Study questions: a minibinder for a DUF1998 domain-containing protein

The target is a DUF1998 domain-containing protein from Flavobacteriaceae.
Target sequence: MNWQMYLVHTFSHLIMRELEFRCGYPTSSLSERIYVFNDDKYKMYGCLIYTAEGAEGSMGGLIAQTRPQNLNNLIKSAIKRATICNSDPLCWESEGQGLFNLNFASCFSCSLVSETSCEYRNLYLDRKILVDLENGFFKDIL
Starting binder sequence: QNLVGIIKVNGNTLYVFPYKSKKGRQALLIVFVFKDEGDEEDPKLSKKEIKKIEKATEDFENETIDNGKDDEDSSEKLARMQLKALKQ
Every structure and every binding outcome below is computed by a model, not measured in an experiment.

Q: The starting design is the current lead. Its Q26, on the third strand, pairs backbone to backbone with the target's T51, while its side chain hydrogen-bonds to the backbone of the target's L62 and I63. S74, on the second helix, has no lasting contact. What does the double mutant Q26F/S74R do?
A: It is about as likely to bind as the lead, by the model, so the lead stays. F26 keeps the pairing with T51 and swaps its side-chain hydrogen bonds for packing against L62, I63 and T66. R74 reaches the backbone of the target's E119. The polar and nonpolar contacts at 26 perhaps trade evenly.

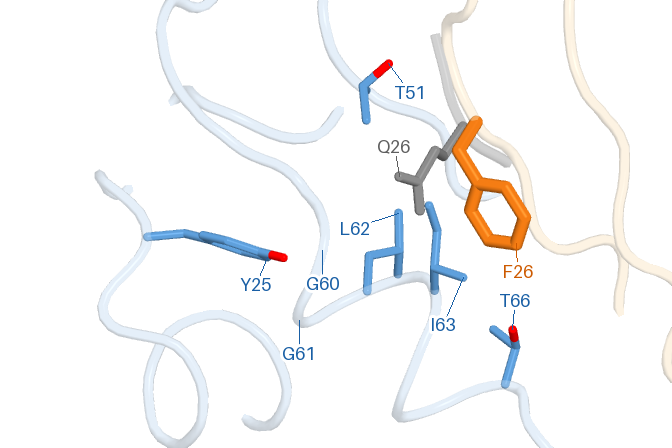
Close-up of Q26F near target residues T51, L62, I63 and T66, with the old side chain gray, the new one orange and the target blue. Dashes in these pictures mark polar contacts in a single prediction; the discussion ignores those that don't recur across predictions.

Q: I53, on the first helix, rests against the target's M44. What does the I53M mutant do?
A: There is little to separate it from the lead: it is about as likely to bind, by the model, and I53 stays. M53 touches M44 only loosely. Both side chains are nonpolar, which may be why the substitution matters so little.

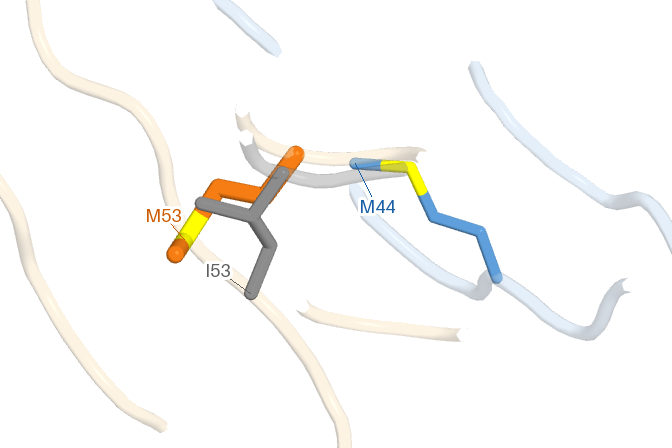
Close-up of I53M beside the target's M44.

Q: Q26 returns, with its side chain bonded to the backbone of the target's L62 and I63. What happens in the Q26E mutant, which puts a negative charge there?
A: By the model, it is no more and no less likely to bind, so Q26 stays. E26 keeps all of the old residue's contacts, including those with T51, L62 and I63. The similar size and polarity of the two side chains probably explain the tie.

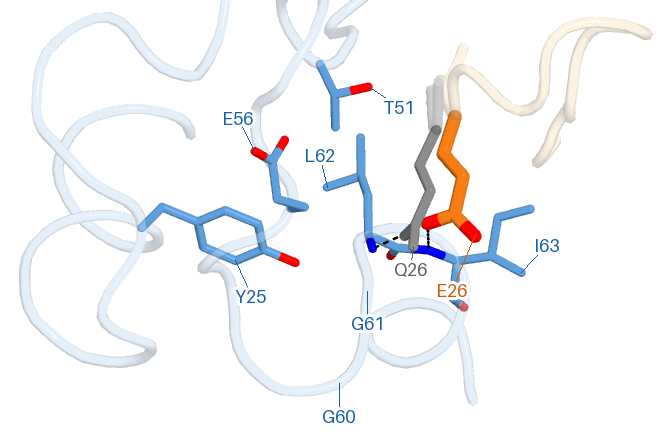
Close-up of Q26E near target residues T51, L62 and I63.

Q: N10 sits in the loop after the first strand and leans on the target's D140. What does the N10K mutant do?
A: It is more likely to bind, by the model, and becomes the current lead, so K10 is carried forward. The lysine side chain hydrogen-bonds to the backbone of the target's G136 and packs against F137. Its greater length probably helps it make both contacts.

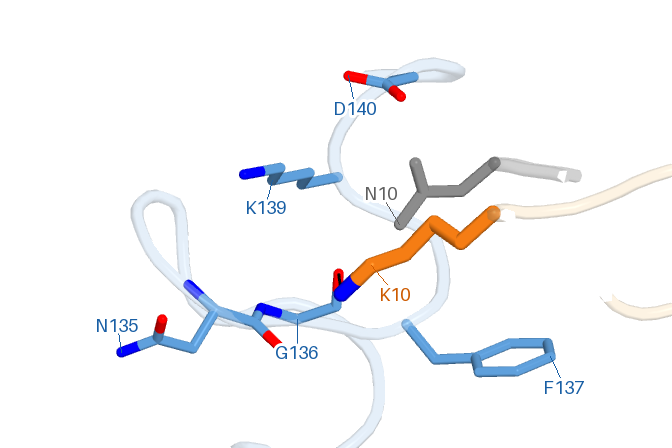
Close-up of N10K near target residues G136, F137 and D140.

Q: F60, on the first helix, packs against the target's L48 and Y50. What does the F60N mutant do?
A: The model rates it less likely to bind, and F60 stays. N60 makes no lasting contact with the target, and the whole pose shifts. A small polar side chain is probably a poor substitute for a large aromatic one beside L48 and Y50.

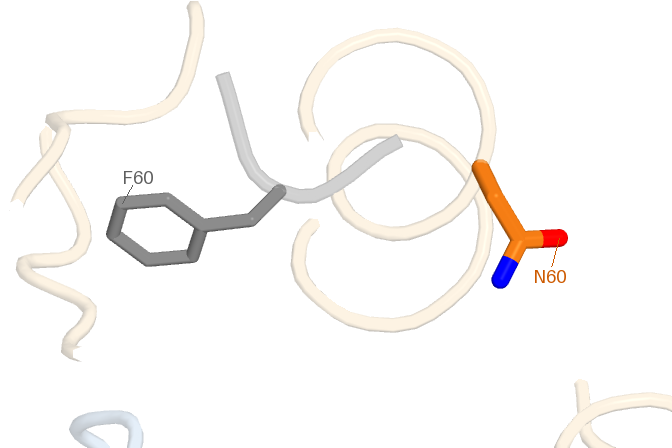
Close-up of F60N with the old binder laid onto the new pose, where no target residue is close enough to be drawn.

Q: F32, on the third strand, packs against the target's L7, V8, F11 and F137, and its backbone pairs with Y45. What does the F32Y mutant do, adding only a hydroxyl?
A: It is far less likely to bind, by the model, and F32 stays. Y32 keeps those contacts and even adds side-chain packing against Y45, yet the pose shifts. The contacts alone do not explain so large a drop; the likely problem is a polar hydroxyl among mostly nonpolar neighbors.

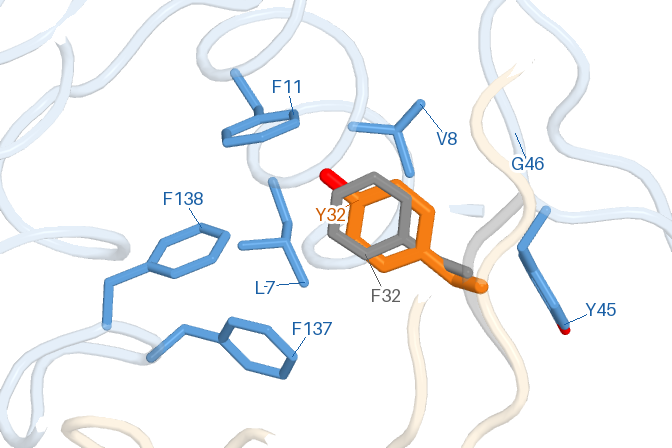
Close-up of F32Y near target residues L7, V8, F11, Y45 and F137.

Q: K10 now holds the backbone of G136 and packs against F137, both on the target. Q82, on the second helix, only grazes the target's Y124. What does the double mutant K10N/Q82L do?
A: It is less likely to bind, by the model, so K10 and Q82 stay. N10 has only loose contacts around G136 and F137, while L82 packs against M44 in a shifted pose. The shorter side chain at 10 may cost something, but the pair does not show which substitution is to blame.

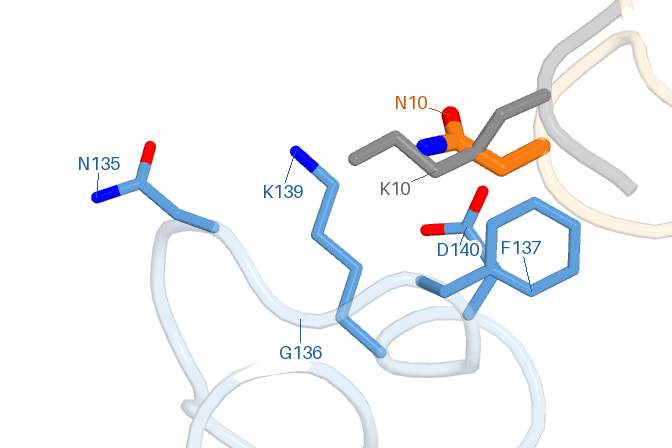
Close-up of K10N near target residues G136, F137, K139 and D140.

Q: Q26 keeps its contacts with the target's T51, L62 and I63, and its neighbor A27 packs against the target's L48 and Y50. What does the double mutant Q26F/A27G do?
A: Its predicted binding falls sharply: it is far less likely to bind, and both residues stay. F26 still pairs with T51 and packs against M59, L62 and I63, but G27 has only faint contacts, and the pose shifts. Losing the alanine side chain may hurt, though this mutant alone cannot assign the blame.

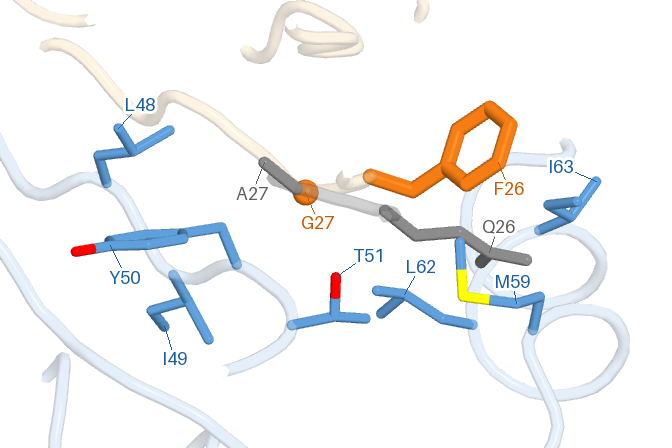
Close-up of Q26F/A27G near target residues L48, Y50, T51, M59, L62 and I63.

Q: A27 packs against the target's L48 and Y50. What does the A27G mutant do on its own?
A: It too is far less likely to bind, by the model, and A27 stays. G27 keeps only faint contacts with I49, Y50 and L62, and the pose shifts. So glycine is enough by itself to cause a large drop. It has no side chain to pack, though losing one so small hardly accounts for the full effect.

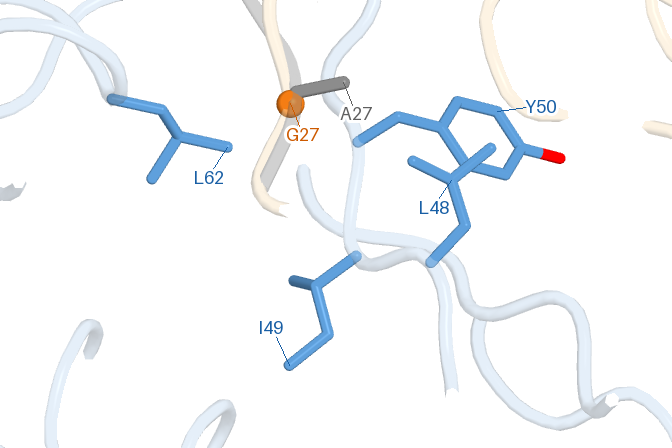
Close-up of A27G near target residues L48, I49, Y50 and L62.

Q: P18, on the second strand, lies loosely near the target's I63 and T66. What does the P18S mutant do?
A: It is about as likely to bind, by the model, and P18 stays. S18 packs against T66, but serine is small, and the added contact is probably too slight to matter.

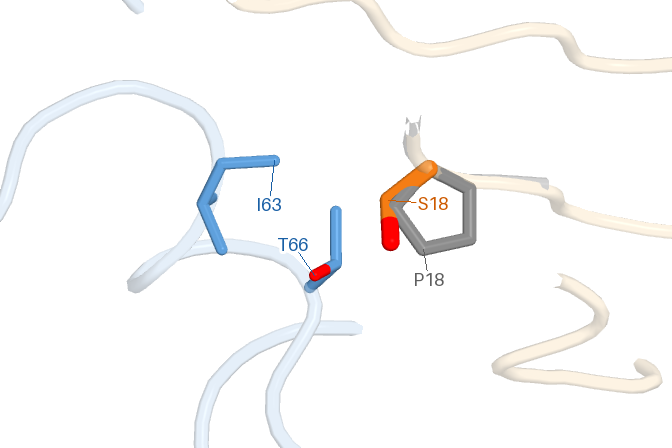
Close-up of P18S near target residues I63 and T66.

Q: P18 is still only loosely placed, and E49, on the first helix, packs against the target's M44. What does the double mutant P18Q/E49D do?
A: It is more likely to bind, by the model, and becomes the current lead, carrying Q18 and D49 forward. Q18 packs against I63 and hydrogen-bonds to T66. D49 still packs against M44 but sits near the like-charged D39. The new polar contact at 18 is a plausible source of the gain, though the two substitutions are not separated.

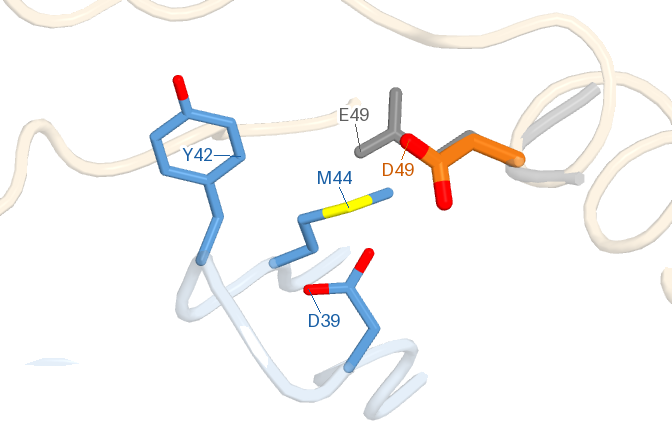
Close-up of E49D near target residues D39, Y42 and M44.

Q: A85, on the second helix, has only slight contact with the target's M1. What does the A85Y mutant do?
A: By the model, this substitution makes the design less likely to bind, and A85 stays. Y85 packs against the target's N2 and Y124, but elsewhere R25 loses its packing against Y50, and L29 loses G46 and C47. The larger side chain may disturb more than it adds.

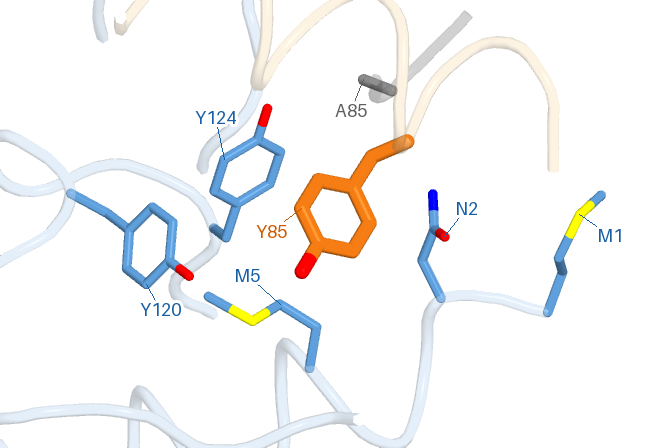
Close-up of A85Y near target residues M1, N2 and Y124.

Q: Y19, on the second strand, sits loosely near the target's I63, and D66, on the first helix, hydrogen-bonds to the target's Y50. What does the double mutant Y19Q/D66S do?
A: It is less likely to bind, by the model, and both residues stay. Q19 is as loosely placed as Y19 was, while S66 loses the bond to Y50 and merely approaches R33. That lost bond may contribute, but the pair leaves the cause open.

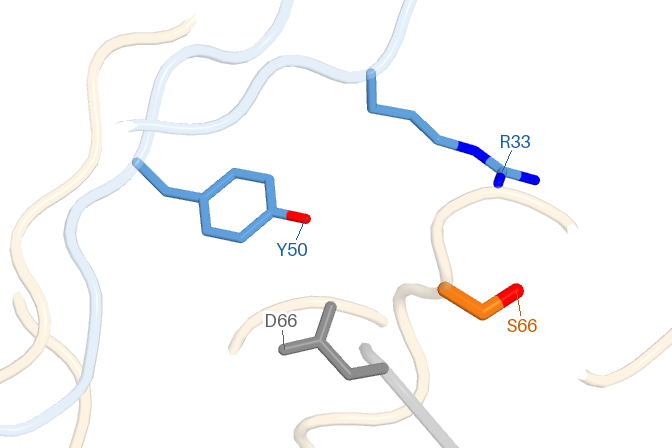
Close-up of D66S near target residues R33 and Y50.

Q: V33, on the third strand, packs against the target's Y42 and M44. Q88, the last residue, has no lasting contact. What does the double mutant V33D/Q88W do?
A: The predicted result is a loss: it is less likely to bind, and both residues stay. D33 makes no lasting contact, W88 packs against Y50, and the pose shifts. A charged side chain probably suits M44 less well than valine, but the role of W88 is not isolated.

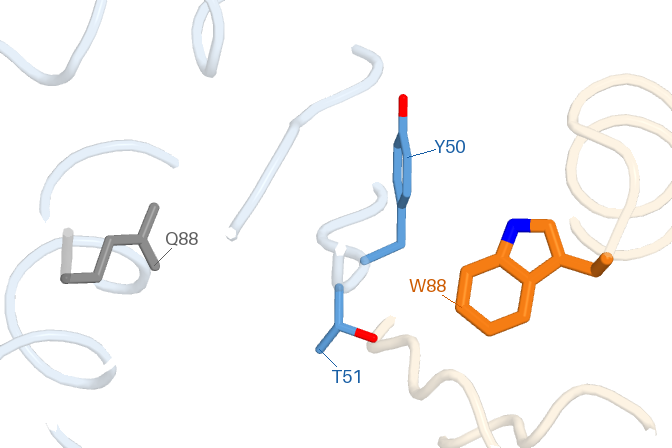
Close-up of Q88W near target residues Y50 and T51, with the old binder laid onto the new pose.

Q: L28, on the third strand, pairs with the backbone of the target's I49 and packs against L62 and T66. D49 packs against M44 and lies near D39, both on the target. What does the double mutant L28I/D49Y do?
A: It is less likely to bind, by the model, so L28 and D49 stay. I28 keeps all of the leucine's contacts, whereas Y49 makes no lasting contact. The lost packing at 49 may be the reason, though the mutant does not prove it.

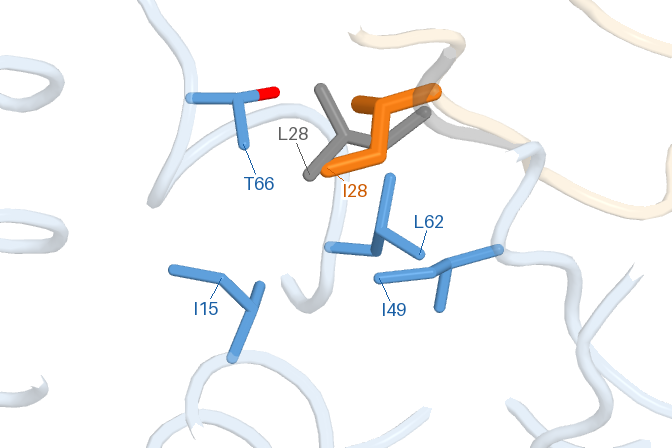
Close-up of L28I near target residues I15, I49, L62 and T66.

Q: E61, on the first helix, has no lasting contact with the target. What does the E61M mutant do?
A: It is more likely to bind, by the model, and becomes the current lead, so M61 is carried forward. M61 packs against the target's L48 and Y50. The pose shifts, and Q18 gains side-chain hydrogen bonds to the backbone of I63 and T66, while K23 loses its salt bridge with E53. A nonpolar side chain probably suits L48 and Y50 better than a charged one.

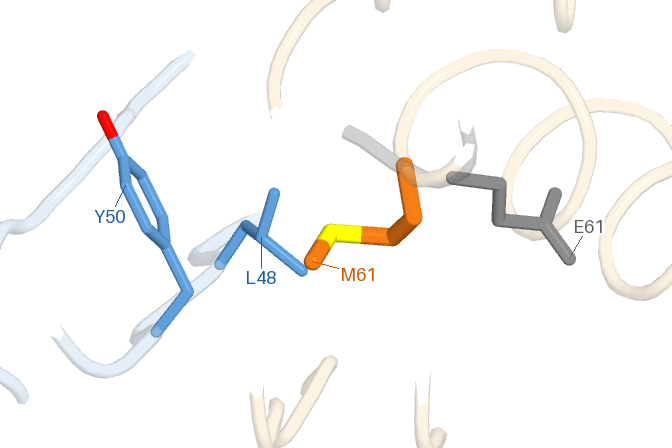
Close-up of E61M near target residues L48 and Y50.

Q: In this pose K10 packs against the target's F137 but no longer holds the backbone of G136. What does the K10N mutant do?
A: It is about as likely to bind, by the model, and K10 stays. N10 lies only loosely near F137 and K139. With the G136 bond already gone, lysine probably has less to lose here.

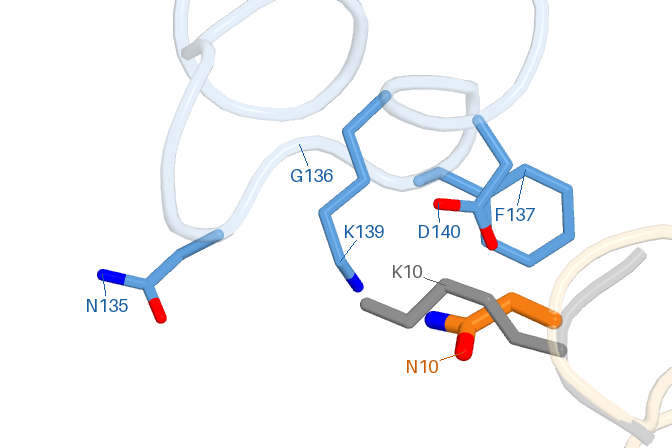
Close-up of K10N near target residues G136, F137, K139 and D140.

The last lead is the best design overall. It carries N10K, P18Q, E49D and E61M, and is far more likely to bind than the starting design, by the model.
Final binder sequence: QNLVGIIKVKGNTLYVFQYKSKKGRQALLIVFVFKDEGDEEDPKLSKKDIKKIEKATEDFMNETIDNGKDDEDSSEKLARMQLKALKQ

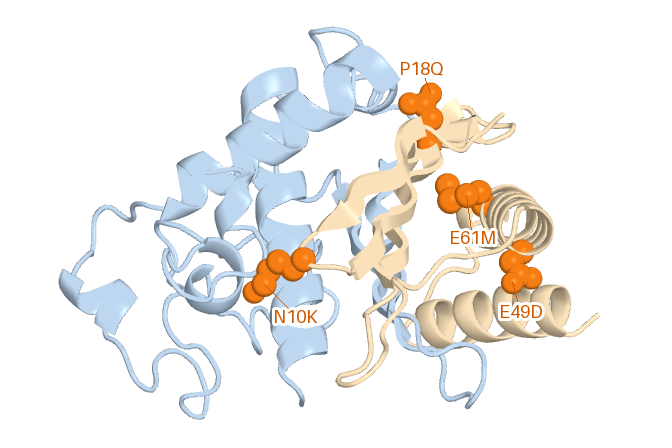
The whole final complex, with the target pale blue, the binder pale orange and the side chains that differ from the start shown as orange spheres.

What does this target want from a binder? The predictions favor a third strand that pairs with the target's Y45, C47, I49 and T51 and presents mostly nonpolar side chains. Position 32 wants phenylalanine, packed among L7, V8 and F11; tyrosine is strongly disfavored. Position 27 wants at least alanine's side chain, and glycine is strongly disfavored. Position 26 is forgiving: glutamate does about as well as glutamine, and phenylalanine does too when paired with S74R.

On the first helix, the predictions favor nonpolar side chains facing L48 and Y50: phenylalanine at 60, not asparagine, and methionine at 61 rather than glutamate. Position 53 accepts isoleucine or methionine. At 18, glutamine can bond with T66 and the backbone of I63, but its gain came together with E49D, and serine alone changes little. Lysine at 10 helps in the early pose, yet matters little in the final one.

What is best avoided is a polar group among nonpolar neighbors, as at 32 and 60, and a bulky tyrosine at 85. Aspartate at 33, serine at 66 and tyrosine at 49 are also doubtful, but each was tried only alongside another substitution, so those warnings stay tentative.